# Recognizing a mixed polar and nonpolar face on a molybdopterin synthase subunit

An exposed protein face poses two problems at once: a partner must cover its nonpolar side chains while compensating nearby polar groups for the water they lose. The site on the molybdopterin synthase sulfur carrier subunit from Halobacteriales was such a face, with tyrosine, leucine and isoleucine set among charged residues on strands and loops.

Target sequence: MDESDSEEATTVELRFYAPFKDAVDQKSVAFELPDDATLSDALARAVEEYPDLDGKLVAEDGELSSGVRALHNGHARAEADTRLEDGDEVSFTTPIHGG

Starting binder, a 92-residue minibinder: HKLKKLLKKLFKKIKELKKAIANGDDNTEELIEQVLQLLEDIILELVENGEDTVGGFSLKEIKKYYRIFRFMYDNYEFFKRNGFFPFFFFFN

Predicted starting complex, target first:
């Protein structure tokens, strides 16, 4: 089996606004993921590198924390099981303001 | 109802941003970020409700504004240095 993964690396950009930006100290971070990676895989990598996101962005079960929604490529809501493609970006919202 | 509230907050924040730009306030970047968060919330609500408009604005228009504010936010240093914020031309 000689499939090269060097040609098929999936790079995903995760974008962070307050309060998540405080945990990351950057507007966005890029992650290299395996092909067929899901948002859940990207979230696991994000928490691994930025532990303060645990409990804030990602719940104990690996899903998005309550009240957090993910916007995929500026067009659609993403769920934890949403598959990601190379060049994708996902941003995260939380109620800034209680309604 | 929720969309109406978000839209009102968006317009309030844009007004604050216009003032901050005019005054050269240090919180201008933070205000752009807050506008982006409101636009993302509006996009998510429209998509989740299967709705294509809010307050006379189409989803396409909202997405267009989102991309403009994203560009300003991602390149804030450039726009701050040059004193030129592109959203100004779209809200006249």
């Amino acid at each position: 089996m000689d499939e090269s993964d060097s040609e098929e690396a999936t790079t995903v950009e995760l974008r962070f606004y307050a309060p998540f930006k405080d945990a990351v100290d950057q507007k966005s971070v890029a992650f290299e993921l395996p092909d067929d990676a899901t948002l859940s895989d990207a979230l696991a990598r994000a928490v691994e590198e930025y532990p303060d996101l645990d409990g804030k962005l990602v719940a104990e079960d690996g899903e998005l924390s309550s009240g957090v929604r993910a916007l995929h490529n500026g067009h659609a809501r993403a769920e934890a099981d949403t598959r990601l493609e190379d060049g994708d970006e996902v941003s995260f919202t939380t109620p800034i303001h209680g309604g | 109802h929720k969309l109406k509230k978000l839209l009102k907050k968006l317009f309030k924040k844009i007004k604050e941003l216009k003032k901050a730009i005019a005054n050269g306030d240090d919180n201008t970047e933070e205000l752009i970020e807050q506008v982006l968060q409101l636009l993302e919330d509006i996009i998510l609500e429209l998509v989740e409700n299967g709705e294509d408009t809010v307050g006379g604005f189409s989803l396409k228009e909202i997405k267009k504004y989102y991309r403009i504010f994203r560009f300003m936010y991602d390149n804030y240093e450039f726009f701050k240095r040059n004193g030129f914020f592109p959203f100004f031309f779209f809200f006249n």

All structures and binding effects were computed, not measured, and may be mistaken. Each mutant carried two changes to the binder and was compared with the reference, the best design up to that point.

## E40->K and R70->M

Against the starting design, E40->K with R70->M was a large predicted loss. On helix 2, E40 had hydrogen-bonded to target Y17 and S91; lysine kept only the second bond and added one to the target's F92 backbone. On helix 3, methionine still touched target R15 but gave up arginine's salt bridge to target E89. Either lost pairing could have contributed.

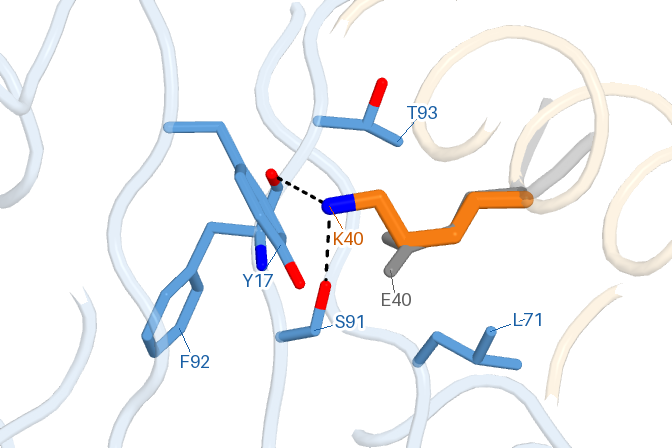
E40->K near target Y17, L71 and S91, with the old side chain gray, the new one orange and target residues blue. In every panel, a dashed line is a polar contact in that particular model; the text goes by what most predictions agree on, which may be fewer bonds.

## E30->K and D41->N

Modelled binding moved upward with E30->K and D41->N. Position 30 made no lasting target contact in either form. N41 traded aspartate's salt bridge with target R69 for a hydrogen bond, bonded to the target's T94 backbone instead of T93, and joined binder L38 against target I96. A neutral amide plausibly suited this nonpolar neighbor better, although its effect was not isolated. This mutant became the reference.

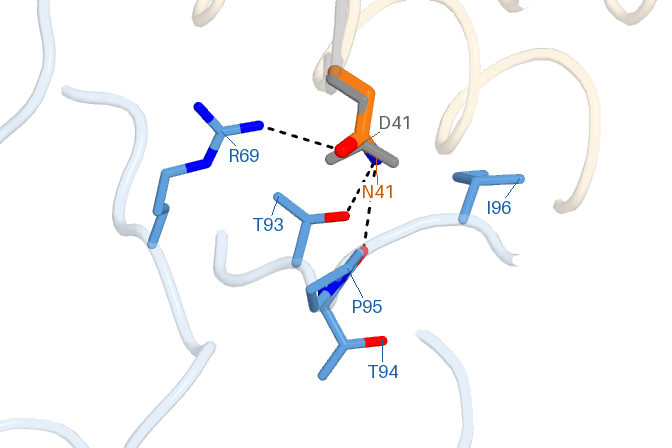
D41->N beside target R69, T94 and I96.

## L44->F and E48->K

L44->F with E48->K appeared to hurt predicted binding badly, and no reliable complex emerged. These helix 2 residues had worked side by side, L44 lying against target R69, L71 and R77, and E48 bridging both arginines. Charge repulsion and crowding by the ring were both plausible causes.

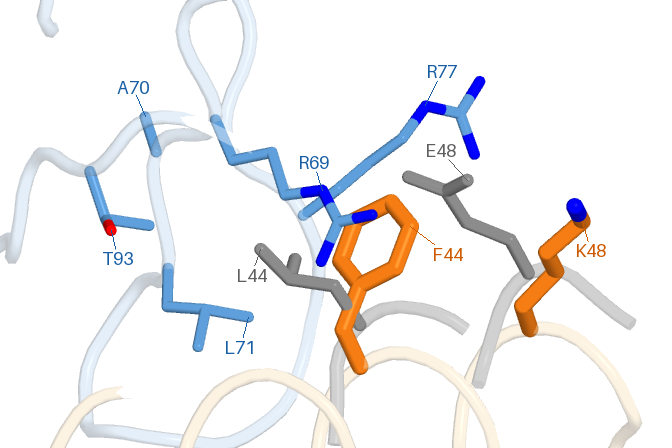
L44->F and E48->K near target R69, L71 and R77.

## K5->M and Y73->M

Predicted affinity was down for K5->M with Y73->M. Methionine gave position 5, on helix 1, new contacts with target H97 and G98. On helix 3, however, M73 touched only target K27, whereas tyrosine had also rested on target Y17 and hydrogen-bonded to target K21. The added contacts apparently did not make up for those lost.

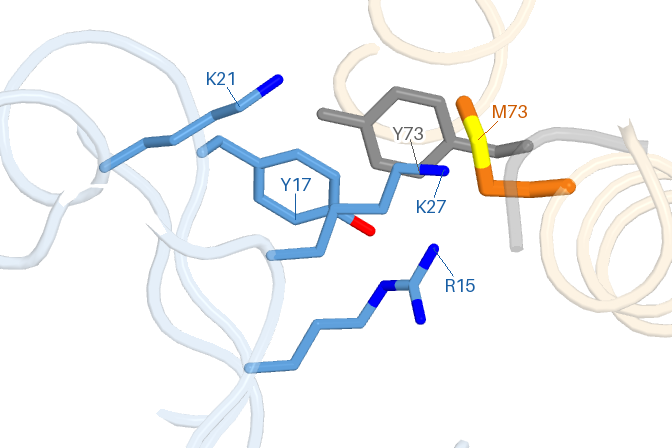
Y73->M near target Y17, K21 and K27.

## Y66->R and R70->E

Y66->R with R70->E was a computed gain. Y66 had only grazed the target, while R70 had bridged target E89 at the price of sitting beside target R15. Now R66 took over E89 and lay against target G74, and E70 paired with R15, though it remained near the like-charged E89. Helix 3 thus seemed to match the adjacent opposite charges better. Both changes joined E30->K and D41->N in the reference.

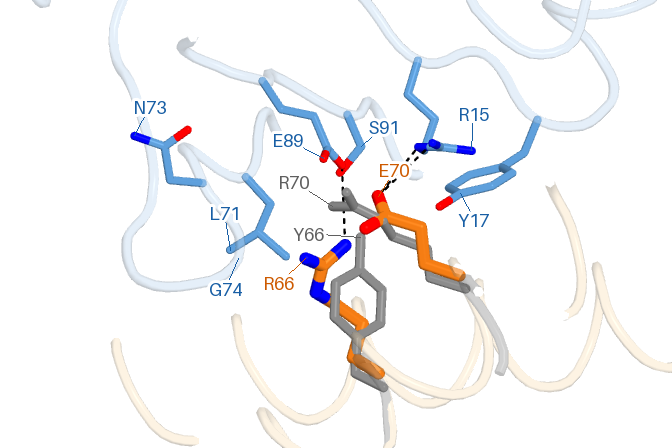
Y66->R and R70->E beside target R15, G74 and E89.

## E48->N and E70->D

With E48->N and E70->D, modelled binding moved downward. The short, neutral N48 lost the salt bridges to target R69 and R77. D70 still paired with target R15 but no longer packed against it. Both changes shortened a side chain, suggesting that reach mattered along with charge.

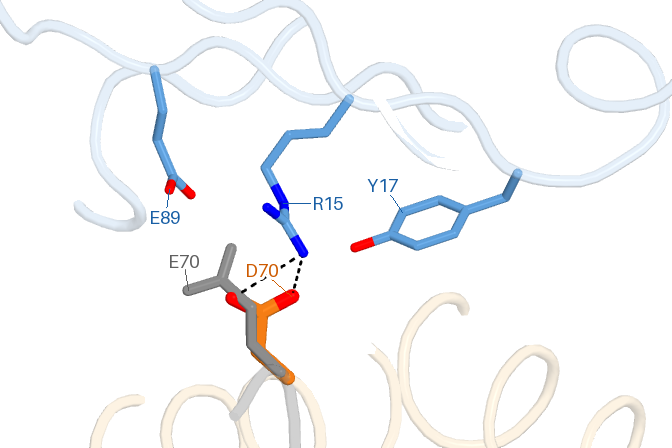
E70->D near target R15 and E89.

## Q37->E and E40->P

Q37->E with E40->P seemed to damage predicted binding severely. E37 left target Y17, against which glutamine had rested. P40 touched target L71 but could not reproduce the hydrogen bonds to target Y17 and S91. Proline also lacks the backbone NH that a helix relies on, so helix 2 may have been strained.

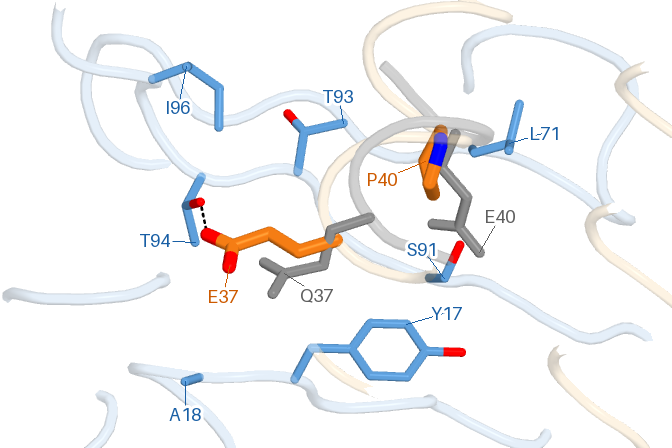
Q37->E and E40->P near target Y17, L71 and S91.

## L44->M and K63->S

Predicted affinity stayed about flat with L44->M and K63->S. Methionine preserved leucine's contacts with target R69, L71 and R77, missing only T93. On helix 3, serine replaced lysine's packing and hydrogen bonds at target H75 with a bond to the target's G74 backbone. The pair seemed tolerated, but neither change was carried forward.

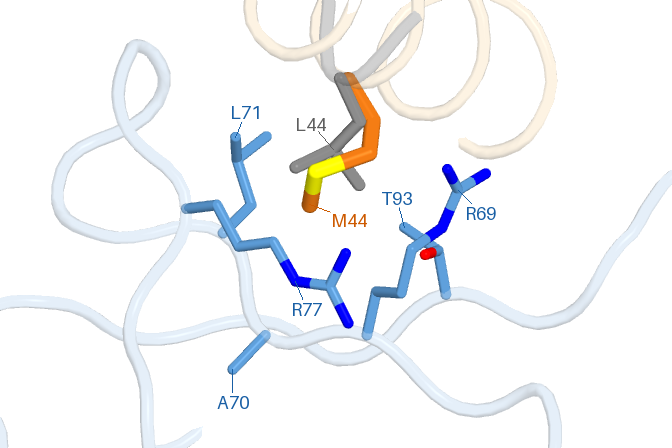
L44->M against target R69, L71 and R77.

## K9->E and Y73->R

The computed outcome of K9->E with Y73->R was a heavy loss, with no trustworthy binding pose. K9, on helix 1, had merely brushed target I96 and H97. Arginine at 73 would have removed the ring from target Y17 and put a positive charge near target K21 and K27, the likelier source of trouble.

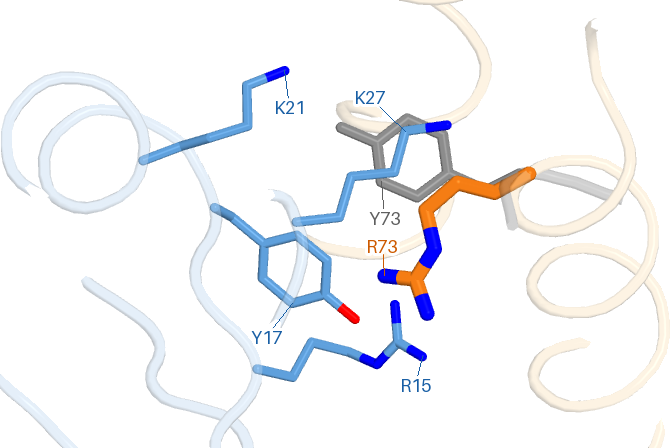
Y73->R laid onto the reference's pose, near target Y17, K21 and K27.

## E45->D and Y73->M

Modelled binding fell after E45->D and Y73->M. The shorter acid on helix 2 kept its salt bridge to target R69. M73 held on to target K27 but again lost Y17 and K21. The same deficit beside a different companion change strengthened the case for tyrosine.

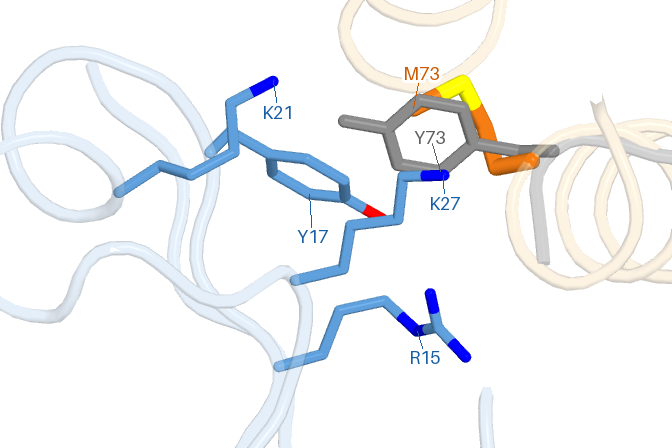
Y73->M near target Y17, K21 and K27.

## L36->R and E40->R

L36->R with E40->R looked very harmful to predicted binding, and the complex could not be placed with confidence. Both original residues, one helical turn apart, had packed against target Y17. Two long cations probably fitted poorly around that ring, on a face that already carried several arginines.

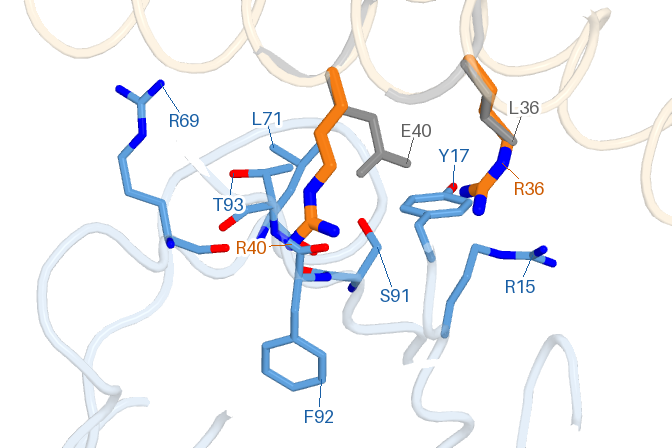
L36->R and E40->R laid onto the reference's pose, near target R15, Y17 and R69.

## L36->W and E40->T

Expected affinity dropped with L36->W and E40->T. Tryptophan kept the contact with target Y17 and reached S91. Threonine touched target L71 and T93 but made neither of glutamate's hydrogen bonds, and binder R66 lost its salt bridge to target E89. A larger ring apparently could not replace this polar network.

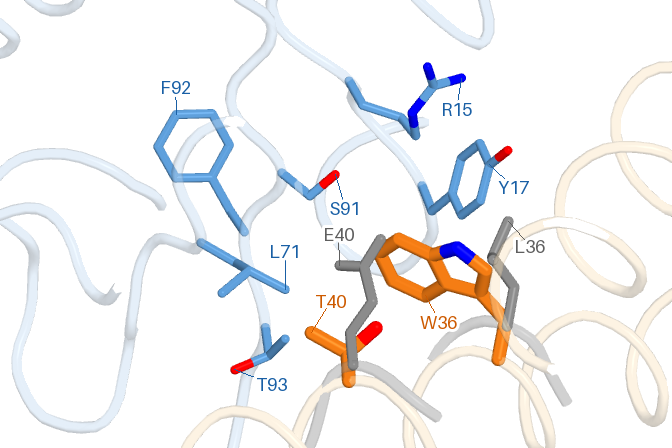
L36->W and E40->T near target Y17, L71 and S91.

## L36->V and I43->Y

Relative to the reference, L36->V with I43->Y was a major predicted loss. Valine still touched target Y17, while Y43, on helix 2, kept isoleucine's contact with target L71 and added packing and a backbone hydrogen bond at target H75. Elsewhere, binder E40 lost target Y17 and binder R66 lost target E89. The altered sizes may have shifted the helices, sacrificing established interactions for new ones.

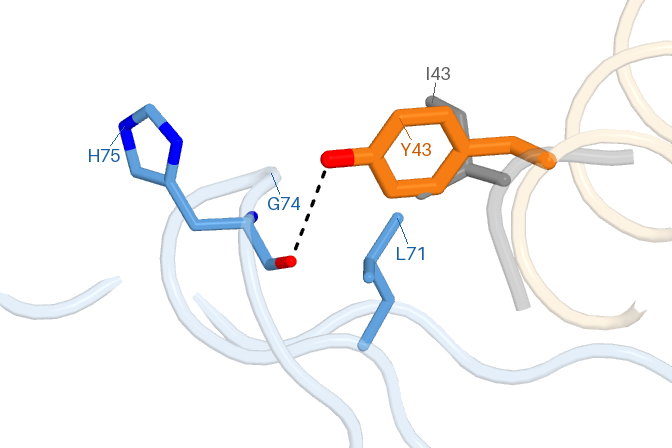
I43->Y beside target L71, G74 and H75.

## E29->A and E48->Q

Modelled binding moved sharply downward with E29->A and E48->Q. Alanine removed the salt bridge from helix 2 to target K27. Glutamine matched glutamate's length but offered only a hydrogen bond to target R69 in place of salt bridges to R69 and R77. Charge therefore seemed important at one or both positions.

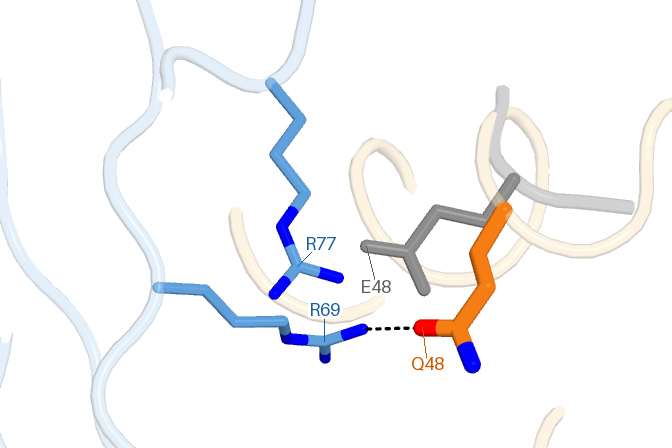
E48->Q near target R69 and R77.

## Q37->V and E70->D

Q37->V with E70->D seemed to weaken predicted binding. Valine stayed against target Y17 and added target I96. D70 kept the salt bridge to target R15 and gained a hydrogen bond to Y17, but once more stopped packing on R15. That recurring loss may have mattered, though the contacts gave no clear explanation.

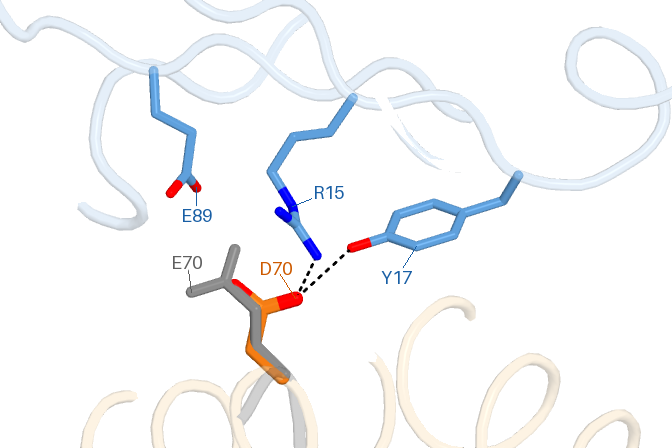
E70->D near target R15, Y17 and E89.

## L44->I and R66->L

Computed affinity declined with L44->I and R66->L. Isoleucine, branched closer to the backbone, lost leucine's contacts with target L71 and T93, and binder E48 no longer bridged target R69. L66 scarcely reached the target and could not pair with its E89. Poorer shape and lost charge pairing may both have contributed.

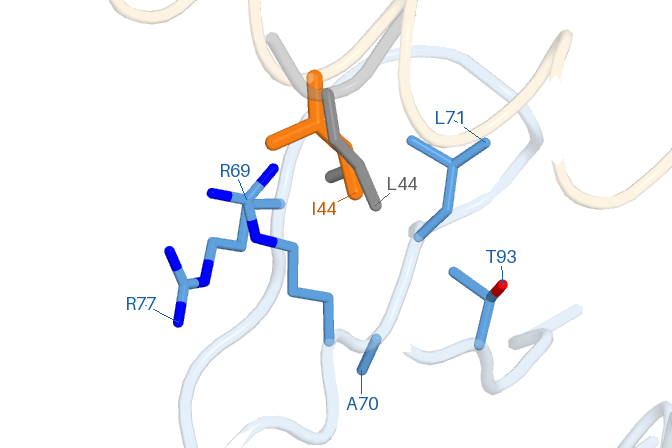
L44->I near target R69, L71, R77 and T93.

## What the target favored

The best design overall carried E30->K, D41->N, Y66->R and R70->E. It was predicted to bind better than the start, with a confidently modelled interface.

Final sequence: HKLKKLLKKLFKKIKELKKAIANGDDNTEKLIEQVLQLLENIILELVENGEDTVGGFSLKEIKKYRRIFEFMYDNYEFFKRNGFFPFFFFFN

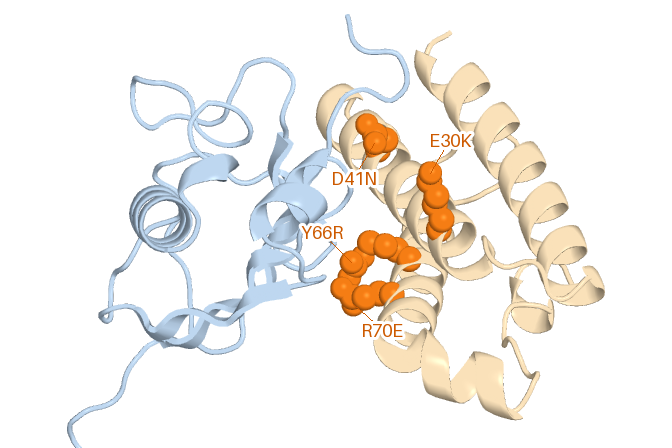
The final complex, with the target pale blue, the binder pale orange and side chains that differ from the start as orange spheres.

Because changes came in pairs, preferences at single positions remained inferences. The predictions favored helices 2 and 3 enclosing target Y17, with leucine at 36, glutamine at 37, a hydrogen-bonding glutamate at 40 and tyrosine at 73. They also favored medium-sized nonpolar side chains over target L71, namely I43 and leucine or methionine at 44, and neutral N41 beside target I96.

Around this core, the preferred charges complemented the target's: binder E29 for K27, E33 for K21, E45 for R69, E48 for R69 and R77, E70 and D74 for R15, and R66 for E89. Position 63 seemed more forgiving.

The predictions argued against replacing E40 or Y73, removing the charge at 48, shortening E70, and putting aromatic rings at 43 or 44. They especially disfavored new positive charges facing the target's arginines and lysines, and new contacts gained at the expense of those around target Y17.